# Substitutions in a minibinder against oligoribonuclease

The target was oligoribonuclease from Xanthomonas campestris pv. campestris.

Target sequence: MADNVAGNDRLIWIDLEMTGLDTDRDSIIEIATIVTDAQLNVLAEGPELAIAHSLETLEAMDEWNRNQHRRSGLWQRVLDSQVTHAQAEAQTVAFLSEWIRAGASPMCGNSICQDRRFLHRQMSRLERYFHYRNLDVSTIKELARRWAPAVASGFAKSSAHTALSDVRDSIDELRHYRQFMGTLGGDNGGGVQN

Starting binder sequence: MSSGEKEISLKDMRSILYYAKKHDLTFEEFVEEVMEIMGMSEEEVHENLLELFEKHHPELAKLLKKYIAGDATEEDLEAFMREVMRVAEEEFRQ

Predicted complex (target, then binder):
Amino acid sequence: MADNVAGNDRLIWIDLEMTGLDTDRDSIIEIATIVTDAQLNVLAEGPELAIAHSLETLEAMDEWNRNQHRRSGLWQRVLDSQVTHAQAEAQTVAFLSEWIRAGASPMCGNSICQDRRFLHRQMSRLERYFHYRNLDVSTIKELARRWAPAVASGFAKSSAHTALSDVRDSIDELRHYRQFMGTLGGDNGGGVQN
Amino acid sequence: MSSGEKEISLKDMRSILYYAKKHDLTFEEFVEEVMEIMGMSEEEVHENLLELFEKHHPELAKLLKKYIAGDATEEDLEAFMREVMRVAEEEFRQ
Repeated sequence: MADNVAGNDRLIWIDLEMTGLDTDRDSIIEIATIVTDAQLNVLAEGPELAIAHSLETLEAMDEWNRNQHRRSGLWQRVLDSQVTHAQAEAQTVAFLSEWIRAGASPMCGNSICQDRRFLHRQMSRLERYFHYRNLDVSTIKELARRWAPAVASGFAKSSAHTALSDVRDSIDELRHYRQFMGTLGGDNGGGVQN
Repeated sequence: MSSGEKEISLKDMRSILYYAKKHDLTFEEFVEEVMEIMGMSEEEVHENLLELFEKHHPELAKLLKKYIAGDATEEDLEAFMREVMRVAEEEFRQ
């Protein structure tokens, strides 16, 4: 494997699954990361980690979250996991350090502010590995909905809804929008016509 | 515990709205996902969500009622989902 730390314009993509929405009471239960180059080519997929929690913790979730995580298979992966919260953070940082320097990449994903709040509270070492800025694909989505609704409606997501599949979907979504960005997108087929 | 009837709690509703925002669901996907994940018929989903929306999110209630009555256009369904996204973001920033 060649030196993987050289590109300071590489991007870190992340998604989390949680027991709920409250950063004080709920826990991160899954984490996935992908590193891309600046042109959104995947360079590496990080470990897809289910974080160990007790049955009691999982049973305490609201019914929506219990049902959703059972159906996705995450519930059982969490019960079977031997990966602690601290180990998940350390393994993720170790993976990222092979591909990109600390502080070089914004936190990339979809609706990423909530994920960042959880990381700030619960995985601060990993949160600090990112530049302070976010690259939130939902920002581009909001513009597309207003300026070119046909572009916004033209993207199809996967149905898997795991953290890793959600990371891949975010990258694919930005690739979709990039086709319509003209010069900003690298001018690969002219400007947005729709 | 309960009578065995499934119900959507306020906490469930908040999780549902955030999930819909996170995954950018269409209206049809929203109804289908809630039905499947909560194990409810479409009628049960409508009844549970309408009760909560009337109390907490009147614009969502208005649009859902229009759909139930058979009066909703595609634009109305899109407006419903835009309002879901707005409410999800607003509720969880506070």

Nothing was measured at the bench; all structures and effects on binding were computed predictions.

## Step 1: S15N

S15N, in the binder's first helix, was predicted to be affinity-neutral. Ser15 had hydrogen-bonded to the target's Asp62 and Asn65 while resting against Trp64. Asparagine, also small and polar, preserved these interactions and reached the target's Leu21, to no evident benefit. The starting design remained the running best.

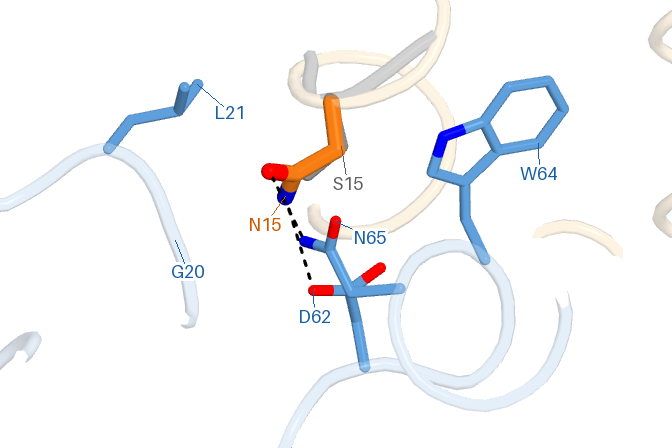
S15N is shown with the old side chain in gray, the new in orange, and target residues including Leu21, Asp62, Trp64 and Asn65 in blue. Dashes in these pictures mark polar contacts in a single prediction; a bond that most other predictions lack is treated as absent in the text.

## Step 2: I37V

The complex bearing I37V, in the second helix, was predicted to be slightly tighter, and this variant became the running best. Although a carbon smaller, valine retained isoleucine's contacts with the target's Trp64, Asn67, Gln68 and Arg71, including a backbone hydrogen bond to Asn67. The binder's Glu33 also came against Trp64, so the smaller branched residue may have let the helix settle more comfortably.

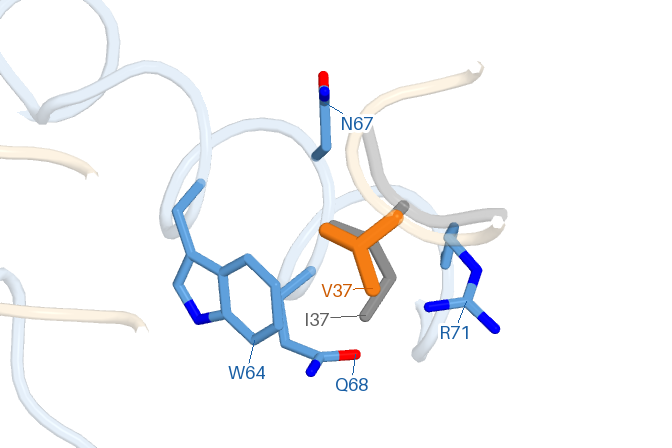
I37V is shown with the target's Trp64, Asn67, Gln68 and Arg71.

## Step 3: Y19F

In the presence of Y19F, in the first helix, modelled binding appeared essentially unaffected. Removing the hydroxyl turned a hydrogen bond to the target's His161 into a packing contact, while the ring stayed against Trp64 and Gln68. The hydroxyl thus seemed dispensable, but the running best kept its tyrosine.

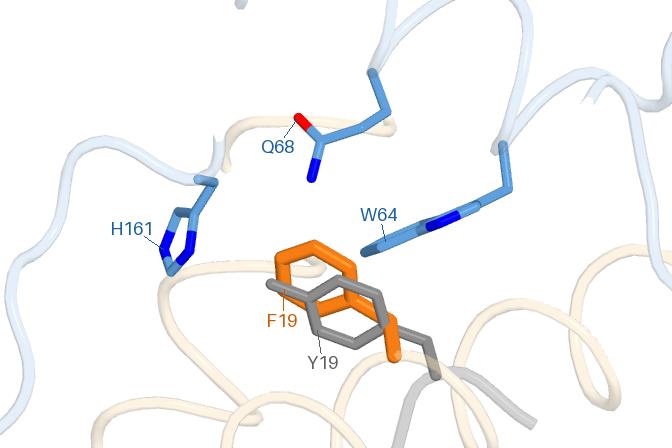
Y19F is shown with the target's Trp64, Gln68 and His161.

## Step 4: E36Y

With E36Y included, the binder was expected to underperform the running best, and the substitution was dropped. Glu36, in the binder's second helix, had formed a salt bridge with the target's Arg71. Tyrosine still lay against the arginine but offered no complementary charge, and the binder's Glu33 and Val34 lost their packing with the target's Trp64. Either loss could have contributed.

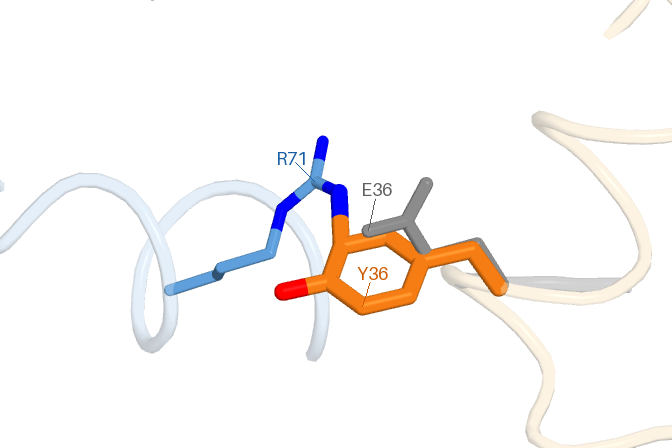
E36Y is shown beside the target's Arg71.

## Step 5: K11D, D12E and M38A

Predicted affinity following K11D, D12E and M38A fell far below that of the running best, which stood. In the binder's first helix, Lys11 had touched the target's Asp62, and Asp12 had hydrogen-bonded to the backbone of Glu63 and Trp64. The binder's Met38 had met those last two residues from the second helix.

The variant could not be placed reliably on the target, leaving its contacts unknown. Added negative charge near an acidic patch, altered hydrogen-bond geometry and lost packing were all plausible causes, and could not be separated.

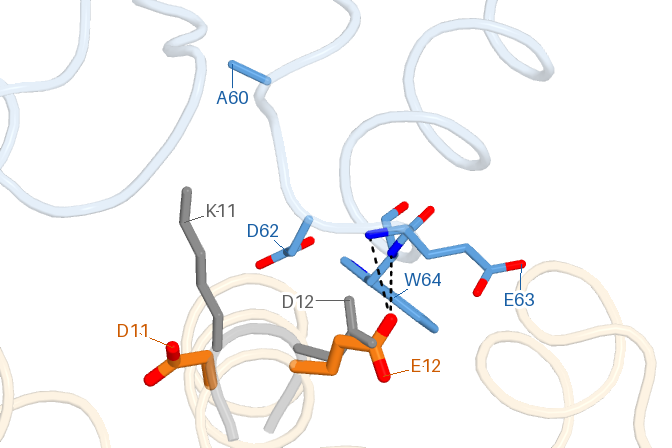
D12E and K11D are shown with the target's Ala60, Asp62, Glu63 and Trp64.

## Step 6: I16Y

I16Y amounted to a large predicted regression from the running best and was discarded. The binder's Ile16, in the first helix, had supplied a hydrophobic surface for the target's Trp64. With tyrosine, no trustworthy arrangement of the complex emerged. A long, rigid ring probably did not fit the space beside the indole.

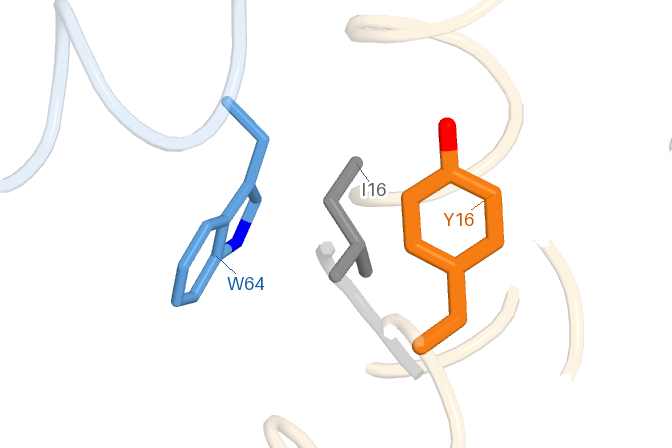
I16Y is shown beside the target's Trp64.

## Step 7: F92V

F92V, in the fifth helix, was predicted to be affinity-enhancing and joined I37V in the running best. Phenylalanine had contacted the target's Leu21, whereas valine met both Leu21 and Gln114. The binder's Met85 also came against the target's Arg145. Removing bulk may have allowed this helix to lie closer to the target.

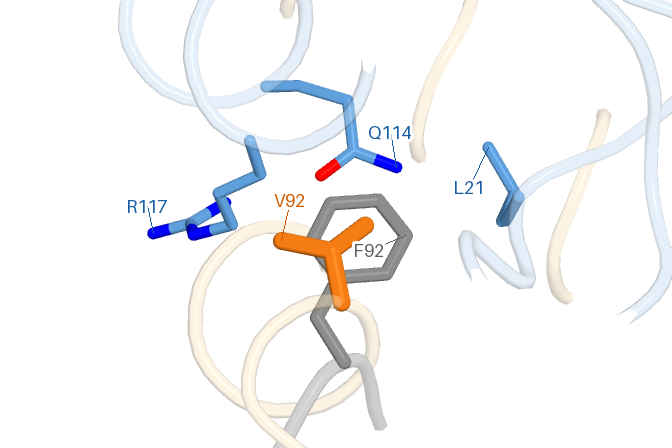
F92V is shown with the target's Leu21, Gln114 and Arg117.

## Step 8: D24Y

The complex bearing D24Y was computed to be about as tight as with the running best, which was retained. Asp24, in a binder loop, had formed salt bridges with the target's Lys141 and Arg145. Tyrosine lay along both side chains and hydrogen-bonded to Arg145. Aromatic rings associate well with long basic residues, which may have compensated for the lost charge pairing.

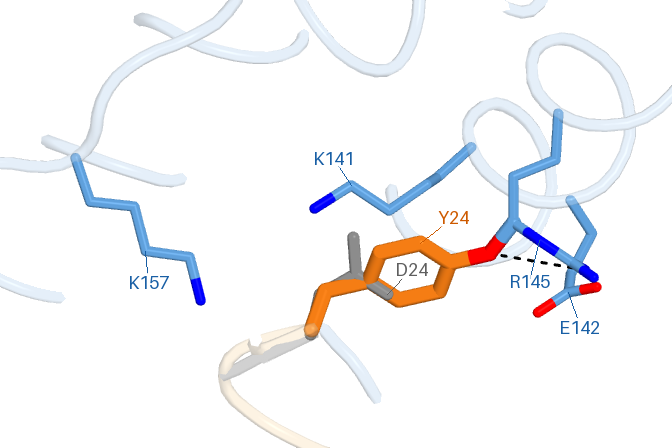
D24Y is shown with the target's Lys141, Glu142, Arg145 and Lys157.

## Step 9: Y18N, E33N and V92K

In the presence of Y18N, E33N and V92K, predicted binding was diminished, and none was kept. In the first helix, Asn18 held the target's Leu21 but lacked tyrosine's contact with Gln114. In the second, Asn33 gave up glutamate's hydrogen bond to the target's Gln68 and salt bridge to Arg71. The binder's Lys92 hydrogen-bonded to the target's Gln114, but left Leu21 and brought positive charge near Arg117. Any of these changes might have been responsible.

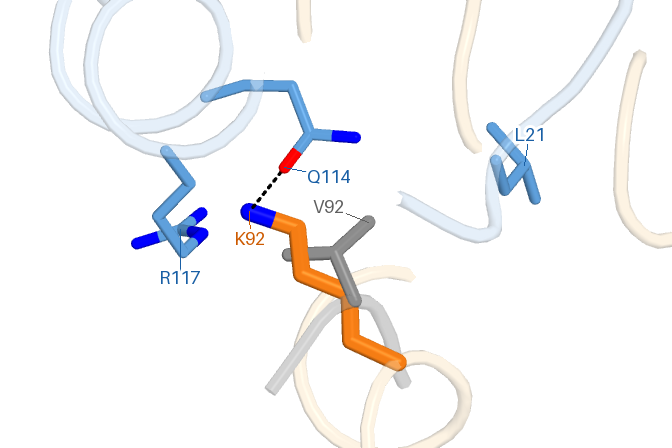
V92K is shown with the target's Leu21, Gln114 and Arg117.

## Step 10: S15N, K21Q and E36Q

With S15N, K21Q and E36Q included, the binder was expected to track the running best closely, and the set was not adopted. Asn15 again preserved serine's hydrogen bonds, and Gln21 in the first helix, like the lysine before it, only grazed the target's Ser111. Gln36 replaced the salt bridge to the target's Arg71 with a hydrogen bond. Taken with E36Y, this suggested that a neutral polar partner for Arg71 could suffice, although offsetting effects remained possible.

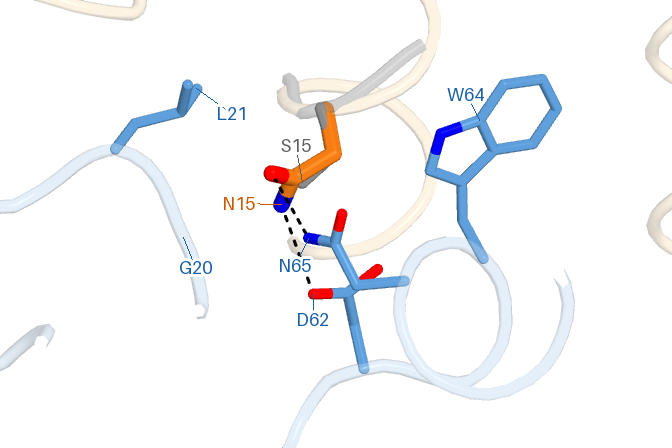
S15N is shown with the target's Leu21, Asp62, Trp64 and Asn65.

## Step 11: I16Y, H23N and V37W

Computed affinity following I16Y, H23N and V37W decreased sharply, leaving the running best in place. No dependable structure of the complex was obtained. The binder's Ile16 and Val37 had both touched the target's Trp64, while His23, in the first helix, had made a backbone hydrogen bond to the target's Lys157. Since I16Y alone had been very damaging, little could be inferred about its companions.

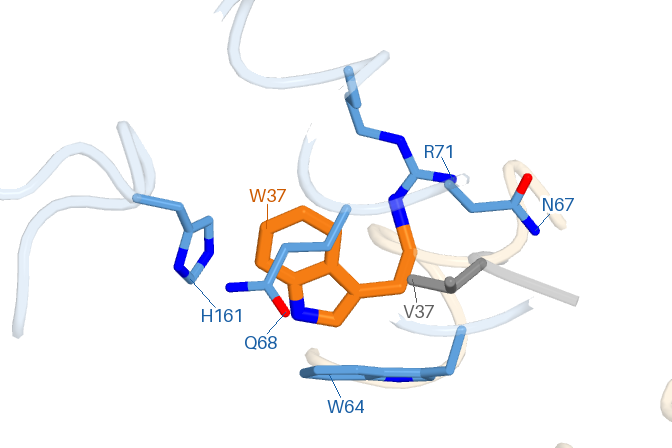
V37W is shown with the target's Trp64, Asn67, Gln68, Arg71 and His161.

## Step 12: V37H

V37H was a predicted regression from the running best and was set aside. Histidine added hydrogen bonds to the target's Gln68 and Arg71 but lost valine's packing against Asn67, although the backbone bond survived. The binder's Tyr19 also parted from Gln68. The new polar contacts apparently did not repay the cost of accommodating a larger side chain.

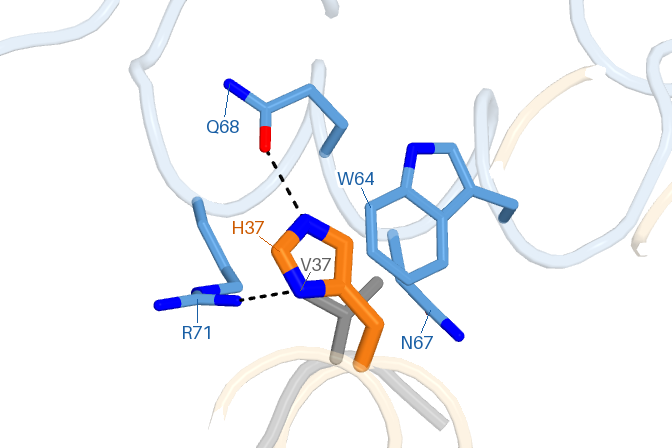
V37H is shown with the target's Trp64, Asn67, Gln68 and Arg71.

## Step 13: V92M

V92M was predicted to be affinity-reducing, so valine stayed. Methionine kept the contact with the target's Gln114 but lost Leu21, and the binder's Lys22 lost its salt bridge to the target's Glu17. Together with the phenylalanine result, this suggested that compact shape mattered here beyond hydrophobicity alone.

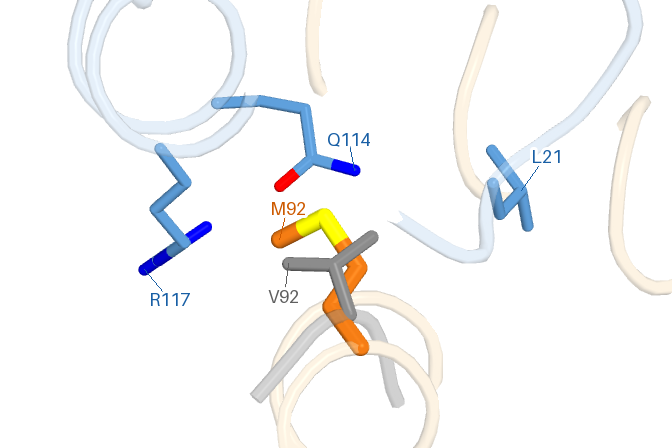
V92M is shown with the target's Leu21, Gln114 and Arg117.

## Step 14: V37M

The complex bearing V37M was modelled as looser than with the running best, and the substitution was not kept. Methionine retained all of valine's contacts and reached the target's Arg71, so its own contacts did not explain the decline. Farther away, the binder's His23 and Asp24 lost their bonds to the target's Lys157 and Arg145, respectively, perhaps because the longer side chain shifted the binder.

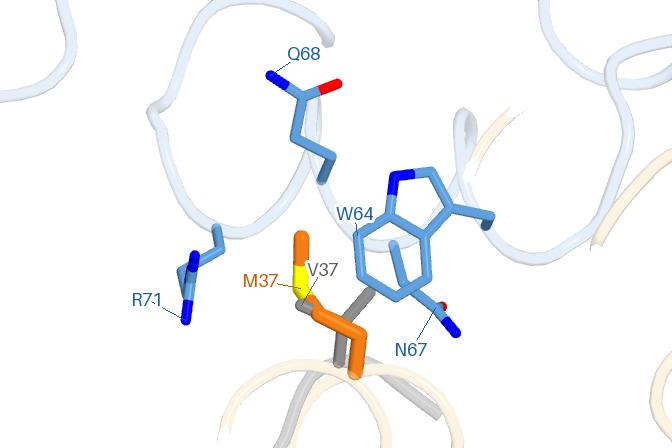
V37M is shown with the target's Trp64, Asn67, Gln68 and Arg71.

## Step 15: R14Y, E33D and R93S

In the presence of R14Y, E33D and R93S, predicted binding was slightly enhanced, and all three entered the running best. Position 14, in the first helix, only skimmed the target's Leu21 with either side chain. The shorter Asp33 lost glutamate's bonds to the target's Gln68 and Arg71 and scarcely reached Trp64. In the fifth helix, Ser93 removed a positive charge from beside the target's Arg117. Relief of that repulsion was a plausible benefit, but no variant isolated it.

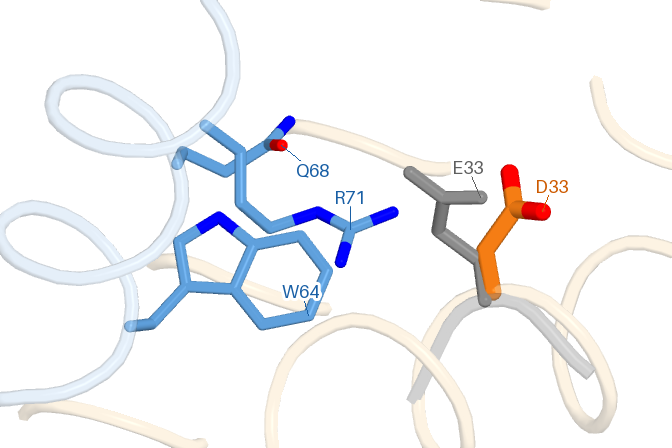
E33D is shown with the target's Trp64, Gln68 and Arg71.

## Step 16: V34L

With V34L included in the second helix, the binder was expected to perform much like the running best, which went unchanged. Leucine made fuller contact with the target's Trp64, which valine had only brushed. More hydrophobic surface evidently added little, perhaps because other binder residues already surrounded the indole.

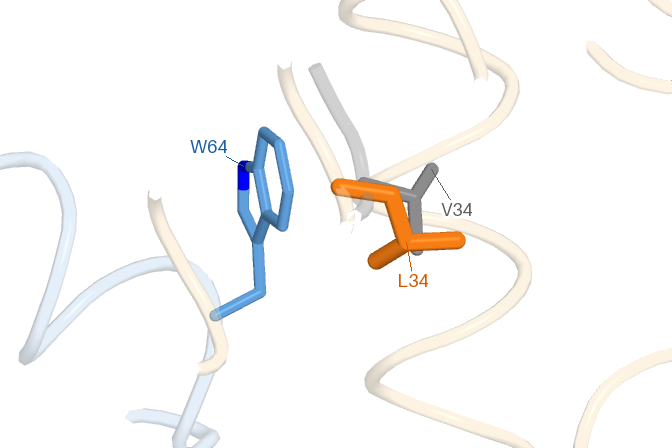
V34L is shown beside the target's Trp64.

## Step 17: D12H

Predicted affinity following D12H decreased greatly, and the running best kept aspartate. Histidine touched the target's Asp62 but lost the packing and backbone hydrogen bonds at Glu63 and Trp64, while the binder's Ser15 lost its bond to the target's Asn65. A short carboxylate is well suited to accepting hydrogen bonds from backbone amides at the start of a helix. That role probably outweighed aspartate's repulsion from Asp62.

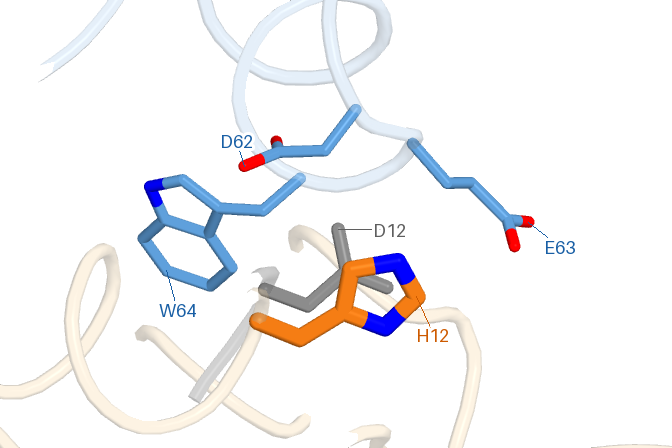
D12H is shown with the target's Asp62, Glu63 and Trp64.

## The resulting design

The overall best carried R14Y, E33D, I37V, F92V and R93S. It was predicted to bind far better than the starting design, and its interface was modelled with confidence.

Final sequence: MSSGEKEISLKDMYSILYYAKKHDLTFEEFVEDVMEVMGMSEEEVHENLLELFEKHHPELAKLLKKYIAGDATEEDLEAFMREVMRVAEEEVSQ

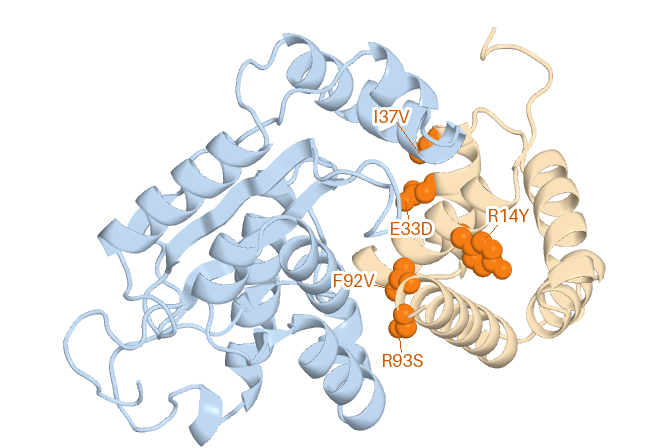
The whole final complex is shown with the target in pale blue, the binder in pale orange and the side chains that differ from the start as orange spheres.

## What the target wanted from a binder

The predictions favored a close-fitting, largely hydrophobic surround for the target's Trp64, supplied by the binder's Ile16, Tyr19, Val37 and Met38. Beside it, they favored aspartate at binder position 12 to engage the target's backbone, and accepted serine or asparagine at 15 to bond with the target's Asp62 and Asn65. Tyrosine and phenylalanine served about equally at 19. At both 37 and 92, compact, branched valine fared best among the residues tried.

Around this core, the binder's Tyr18 joined Val92 against the target's Leu21 and Gln114. Salt bridges linked the binder's Lys22 to the target's Asp15 and Glu17, and the binder's Glu89 to the target's Arg117, though neither position was varied. Binder position 36 appeared to need an acidic or amide partner for the target's Arg71, while position 24 accepted aspartate or tyrosine.

The predictions argued most strongly against tyrosine at binder position 16 and histidine at 12, and also against larger residues at 37 and 92 and tyrosine at 36. Combined substitutions suggested, less certainly, avoiding additional negative charge near the target's Asp62 and positive charge near its Arg117. Overall, they favored side chains sized to their sites over larger ones that merely added contacts.